Scientist: How does a nanobody hold on to an exposed strand where backbone hydrogen-bonding groups, greasy side chains and charges of both signs sit side by side?

Colleague: It has to pair with the backbone, cover the nonpolar parts and accommodate the charges all at once. That is the problem posed by this plastocyanin-like domain-containing protein from Janthinobacterium. Every structure and outcome here is a computational prediction, and none comes from an assay.

Scientist: The target sequence is: MALAIAQRKIADKPLTVRIKQHDTITLDWTTDEIVNIHLHGYDQLLTVKPGETNAMRINAAVQGRFPVSAHGYGAQAEGKGKQHKHHRETPLMYLEVLPR

The starting nanobody is: EVQLVESGGGLVEAGGSLRLSCVASGLTYRLQYLAWFRQVPGQEREFVSHINSIGGSTYYADSVKGRFTISRDNAKNAMYLQMNELKPDDTAVYYCAADEDVNVNPDLKEYIEFWGQGTQVTVSS

Folding the sequences together gives this model.
Amino acid sequence: MALAIAQRKIADKPLTVRIKQHDTITLDWTTDEIVNIHLHGYDQLLTVKPGETNAMRINAAVQGRFPVSAHGYGAQAEGKGKQHKHHRETPLMYLEVLPR
Amino acid sequence: EVQLVESGGGLVEAGGSLRLSCVASGLTYRLQYLAWFRQVPGQEREFVSHINSIGGSTYYADSVKGRFTISRDNAKNAMYLQMNELKPDDTAVYYCAADEDVNVNPDLKEYIEFWGQGTQVTVSS
């Protein structure tokens, strides 16, 4: 599944992608600026760079609804500027793993 | 209030073709998932085909693959099902279905938010 991040979102609102437990899915990420993304629950971290496609492969063993959040854009994603702030990550989407 | 209206059903001889249309109205947002289901009386709704907005991916039930083609027109908020080489076993009420969110697995019908009223397709031998 191809997911393009443009202007720090992938759709007009955060959307949910629904799969069933034990499905395998690959999310192929692209972006207009460097970004660090995090799939909660499966603890997957990925840096996505402009001009590259970066794959996130999920074997959905655990049921639930898991945000995919951006942890930083641009210079922040490159490790510049270190702030020990409490962040509220803005979800790009949710992965929802439903019972079989 | 989202409303889905199917059209294009009817009576056709085996081996013939029909084109179903589904037009969505009342939208203030783009639907990400569009699908066709069908139902024979006394049976559960059966998945036929879906199309997702993101990635443009299509999927078909094995029983219709190679004979049916799903497409969408986002400017018209419309979805189409071209049905070729129709068989008596294709006789059913065909339902348009839609969701604001993406459904990857074709068996997720209980999570689909919007349904049309259905259009009858009858294939005579």

Numbering each chain sequentially, without an antibody scheme, how do they meet?

Colleague: Mainly through the binder's CDR3 loop. Its Val102 and Val104 pair backbone to backbone with target Thr16 and Arg18, while neighbouring side chains reach target Lys13, Lys20, Asp23 and Leu98. Each mutant is compared with the template, meaning the best design so far.

Scientist: What does D99W do in CDR3?

Colleague: It is predicted to be deleterious. Binder Asp99 forms a salt bridge with target Arg18, and with tryptophan there the complex cannot be modelled with confidence. Losing the charge and adding a bulky ring could both contribute.

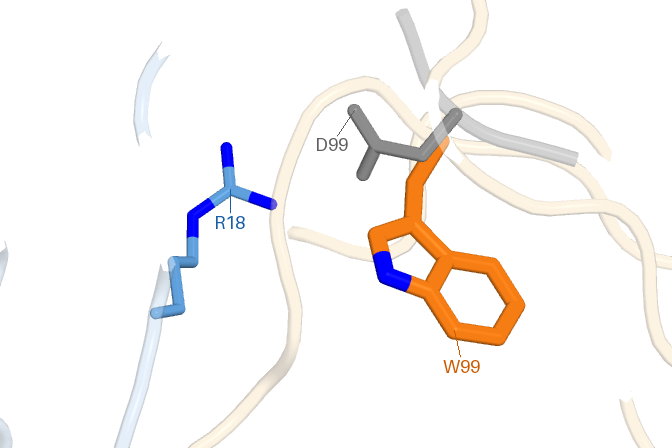
D99W near target Arg18, with the mutant laid onto the template's pose, the old side chain in gray, the new one in orange and target residues in blue. Here and below, any dashes link polar atoms that lie close in one sampled model; the discussion ignores those that don't recur across predictions.

Scientist: And N52L, in CDR2?

Colleague: This change is predicted to be strongly beneficial, and the mutant becomes the template. Binder Asn52 has no stable contact, and leucine only grazes target Met1. Elsewhere, binder Tyr29 settles against target Lys13, and binder Gln32 takes over from Ile54 against target Leu15. So faint a direct contact hardly explains the gain; leucine may instead alter how the loops sit.

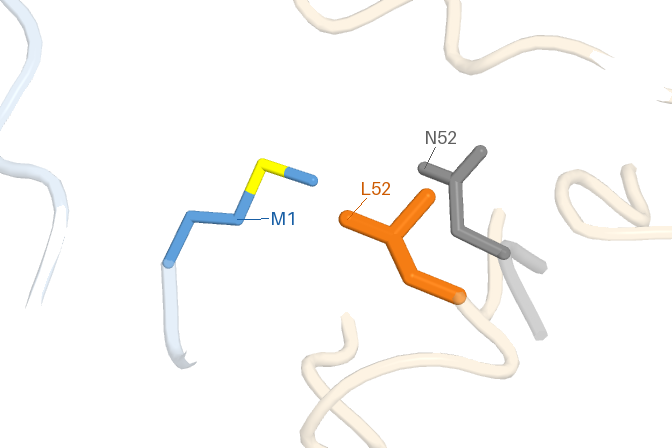
N52L beside target Met1.

Scientist: What about R30S in CDR1?

Colleague: It is predicted to be beneficial and is carried forward. Binder Arg30 only brushes target Asp12, whereas serine makes hydrogen bonds to it, one involving backbone. The salt bridge to target Lys13 also passes from binder Glu100 to Asp101. A short, well-placed polar group seems to serve better than a long, flexible one, even one of complementary charge.

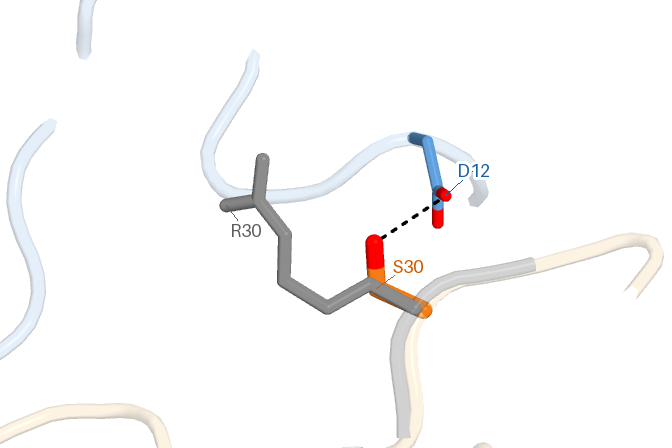
R30S beside target Asp12.

Scientist: With that serine present, what happens on going back with L52N?

Colleague: The reversal is predicted to be strongly deleterious, so leucine stays. The light touch on target Met1 disappears, although binder Val102 now reaches that residue. The preference for leucine thus holds with either residue at binder position 30, though the contacts still say little about why.

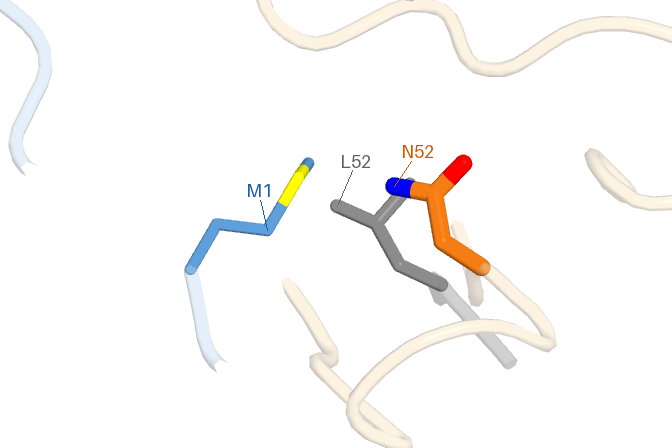
L52N beside target Met1.

Scientist: Next door is S53R. How does that fare?

Colleague: It is predicted to be neutral, and the template keeps Ser53. Neither side chain engages the target steadily, which probably explains why a much larger, charged residue is tolerated.

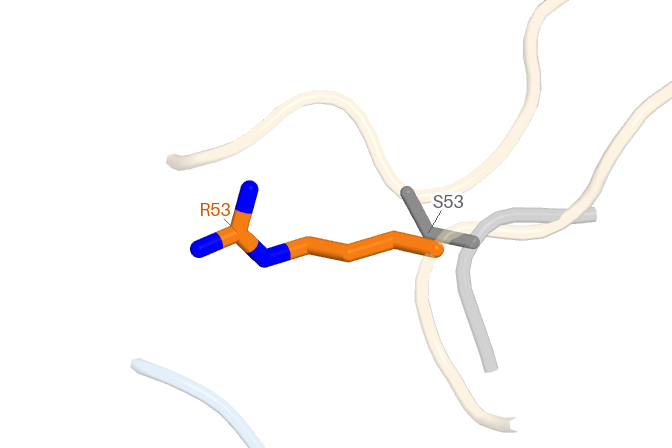
S53R, with no target residue close enough to be drawn.

Scientist: Back in CDR3, what of L108Q?

Colleague: The predicted effect is neutral, and leucine is retained. Binder Leu108 lies against target Arg18 and Lys20, while glutamine only skims those two and Leu98. Binder Asp107 also loses a backbone hydrogen bond to target Lys20. Close nonpolar packing at position 108 appears to be dispensable.

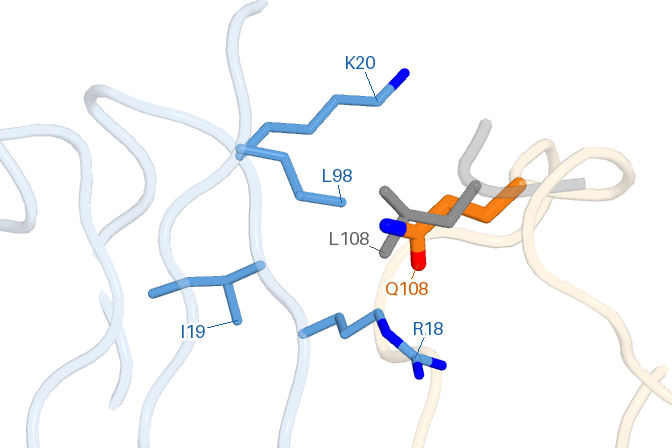
L108Q among target Arg18, Ile19, Lys20 and Leu98.

Scientist: Suppose the ring further along grows, with Y111W?

Colleague: That is predicted to be deleterious. Binder Tyr111 rests on both target Arg18 and Leu98, but tryptophan keeps only Leu98. An aromatic face can lie well along an arginine, and the larger ring presumably cannot adopt the same placement.

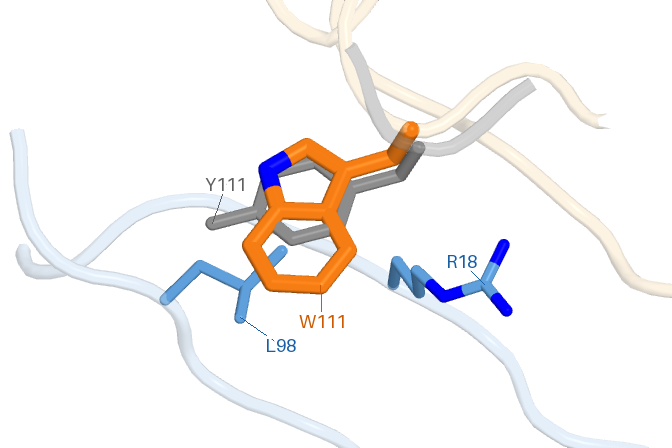
Y111W near target Arg18 and Leu98.

Scientist: And a ring in the middle of the loop, N103F?

Colleague: This mutant is also predicted to be deleterious. Binder Asn103 hydrogen-bonds to target Arg18, and phenylalanine can only lean against it. Binder Leu108 gains nonpolar contacts while Val102 and Asn105 lose some. The extra packing apparently does not repay the missing polar bond.

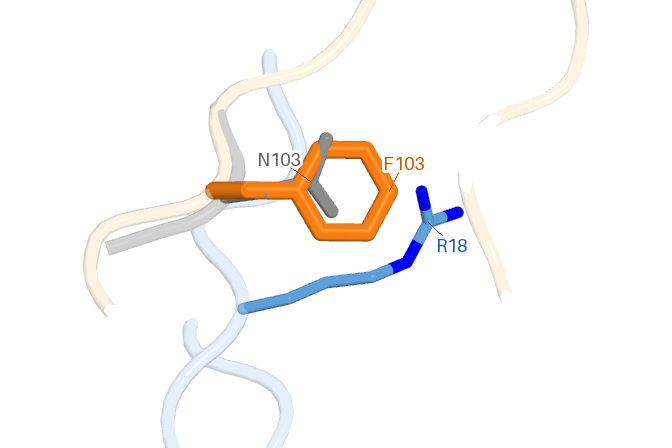
N103F beside target Arg18.

Scientist: How does D107H compare?

Colleague: It is predicted to be deleterious, despite keeping the backbone hydrogen bond to target Lys20 and adding packing against it. Binder Val102 slips off target Leu15, but that also happens in the neutral L108Q. A likelier cost is the removal of a negative charge near the lysine.

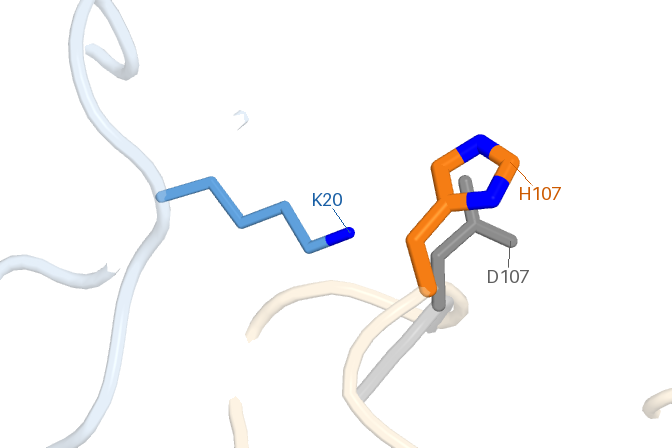
D107H beside target Lys20.

Scientist: What if a charge is reversed, as in D99K?

Colleague: The change is predicted to be strongly deleterious. The salt-bridge partner of target Arg18 becomes a positive residue, and no reliable binding pose emerges. Together with the tryptophan result, this suggests that the aspartate itself matters, with repulsion perhaps adding to the penalty here.

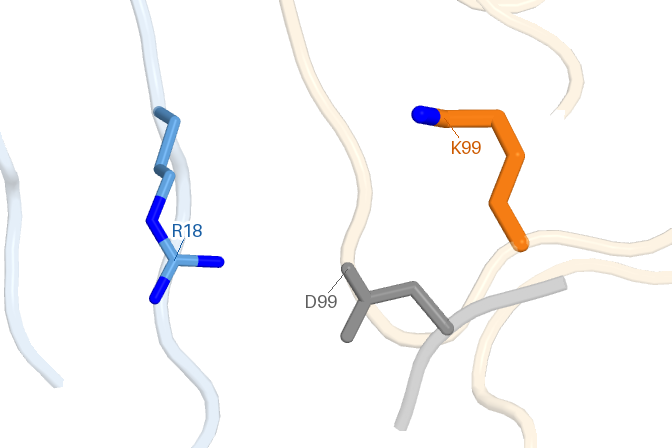
D99K near target Arg18.

Scientist: Y29F removes just a hydroxyl from CDR1. What follows?

Colleague: Small as it is, the change is predicted to be deleterious. Binder Tyr29 lies against target Asp12 and Lys13, whereas phenylalanine holds no lasting contact. Binder Ser30 loses its hydrogen bonds too, and target Lys13 switches back from binder Asp101 to Glu100. The hydroxyl may help seat CDR1 against this charged target loop, although no hydrogen bond from it is evident.

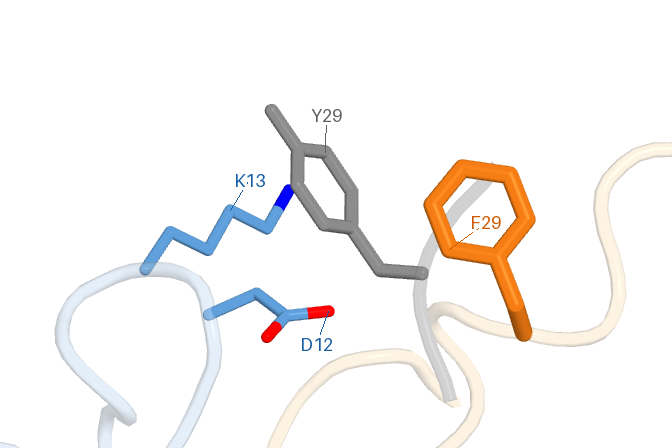
Y29F near target Asp12 and Lys13.

Scientist: What does V102E do in CDR3?

Colleague: It is predicted to be strongly deleterious, leaving no trustworthy model of the complex. Binder Val102 pairs with the backbone of target Thr16 and Arg18, and its side chain contacts target Leu15 and Val17. Glutamate would put a charge on that greasy surface, and it is also less inclined than valine to form a strand.

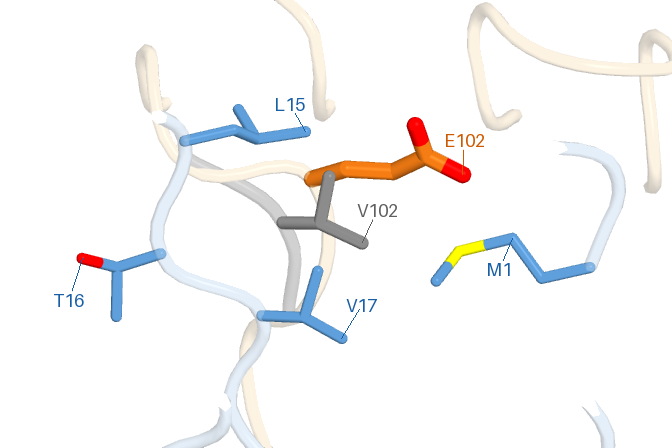
V102E laid onto the template's pose, near target Met1, Leu15, Thr16 and Val17.

Scientist: And exchanging one polar residue for another, with S30N?

Colleague: That exchange is predicted to be deleterious. The hydrogen bonds to target Asp12 give way to a glancing contact, and binder Tyr29 leaves Asp12 as well. Arginine and asparagine both miss those bonds, so serine's small size and hydroxyl geometry probably count for more than polarity alone.

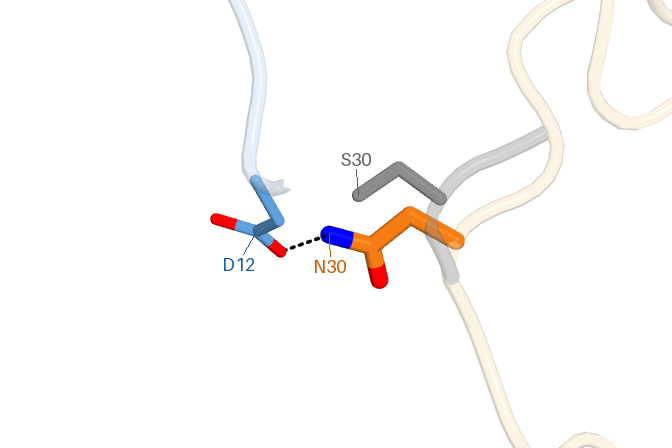
S30N beside target Asp12.

Scientist: How about a smaller side chain with Y111L?

Colleague: Leucine there is predicted to be deleterious. Like tryptophan, it keeps target Leu98 and loses target Arg18. Since a larger and a smaller replacement share this loss, tyrosine's advantage seems to lie in spanning both residues.

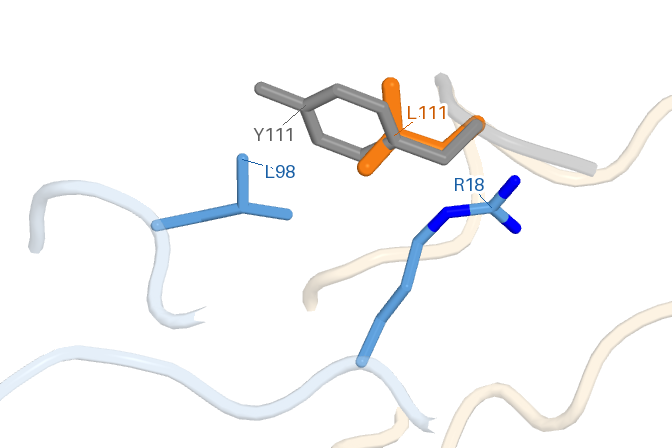
Y111L near target Arg18 and Leu98.

Scientist: And trimming its neighbour, with I112A?

Colleague: This is predicted to be beneficial, and it joins the template. Neither isoleucine nor alanine has a steady target contact, but the interactions around target Lys20 rearrange. Binder Asn105 trades packing for a hydrogen bond to the lysine's backbone, and binder Asp107 trades its backbone hydrogen bond for a salt bridge. Binder Val102 loses target Leu15. Removing bulk may let CDR3 settle differently, making the benefit indirect.

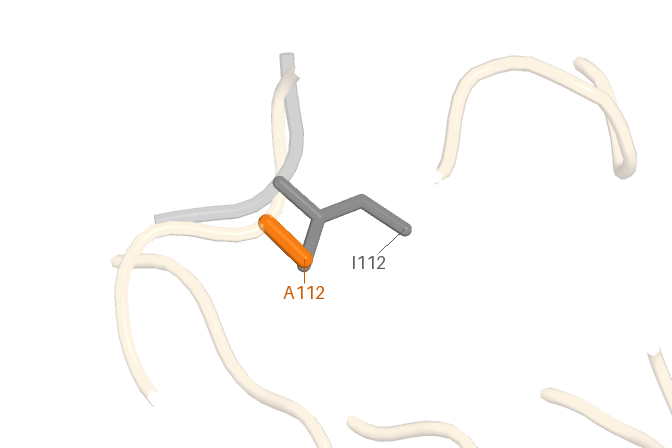
I112A, with no target residue near enough to be shown.

Scientist: What comes of adding a charge with N105D?

Colleague: It is predicted to be neutral, so Asn105 stays. The asparagine hydrogen-bonds to target Asp23 and the backbone of target Lys20. Aspartate instead packs against Lys20 and forms a salt bridge with target Arg100, but it sits near the like charge of Asp23, and binder Asp107 loses its own salt bridge. The gains and losses plausibly cancel.

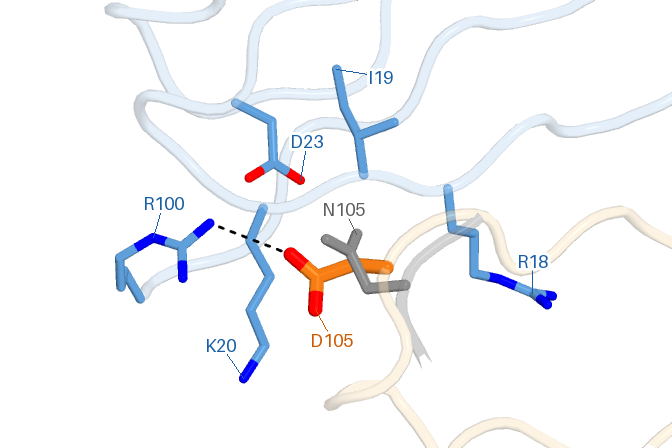
N105D among target Arg18, Ile19, Lys20, Asp23 and Arg100.

Scientist: Returning to CDR2, what about L52Y?

Colleague: The mutant is predicted to be deleterious. Tyrosine makes fuller contact with target Met1 than leucine does, and binder Val102 and Val104 gain packing too, so the contacts do not explain the decline. With asparagine also disfavored, the position may suit a medium-sized nonpolar residue.

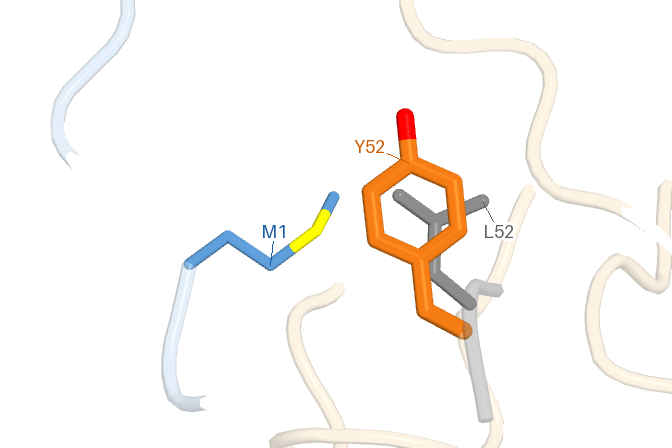
L52Y beside target Met1.

Scientist: And N103R in CDR3?

Colleague: It is predicted to be strongly deleterious. The hydrogen bond to target Arg18 is replaced by two positive charges in close proximity. Binder Tyr111 also leaves Arg18, and binder Asn105 loses its bond to the backbone of target Lys20. Phenylalanine and arginine both forfeit the bond to Arg18, and repulsion may explain why arginine costs more.

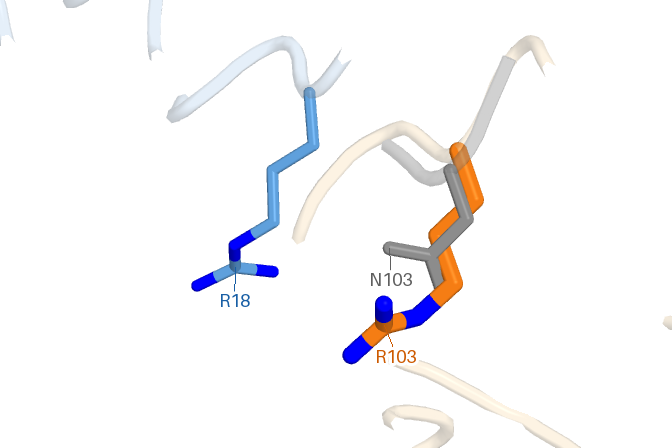
N103R beside target Arg18.

Scientist: Which design comes out best overall?

Colleague: The one carrying R30S+N52L+I112A, which is predicted to be far better than the start and has a confidently modelled interface. Its sequence is: EVQLVESGGGLVEAGGSLRLSCVASGLTYSLQYLAWFRQVPGQEREFVSHILSIGGSTYYADSVKGRFTISRDNAKNAMYLQMNELKPDDTAVYYCAADEDVNVNPDLKEYAEFWGQGTQVTVSS

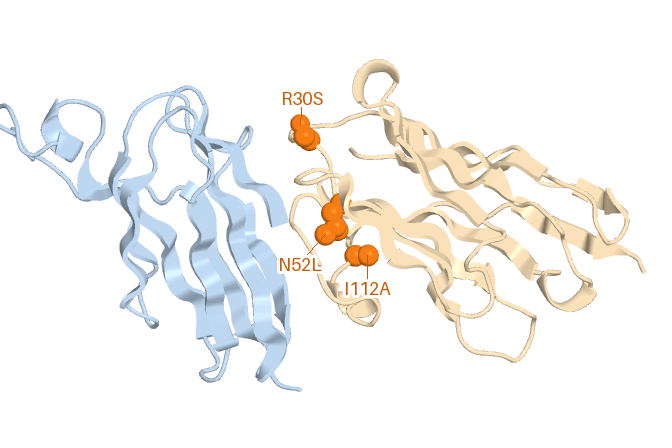
The whole final complex, with the target in pale blue, the binder in pale orange and the side chains that differ from the start as orange spheres.

Scientist: So what does this target want from a binder?

Colleague: The predictions favor a CDR3 that pairs with the target strand through Val102 and Val104, with a nonpolar side chain at 102. Target Arg18 is the hub, met by the binder's acidic Asp99 and Asp101, hydrogen-bonding Asn103 and aromatic Tyr111, which also covers target Leu98. On one flank, binder Tyr29 and the small Ser30 suit the target loop at Asp12 and Lys13. On the other, binder Asp107 complements target Lys20.

The models also prefer leucine at binder position 52 and alanine at 112, probably for indirect reasons, while 53, 105 and 108 tolerate the changes tried. They disfavor positive charge facing target Arg18, a charge at binder position 102, and rings in place of the short polar residues at 99, 103 and 107, even where a ring adds packing.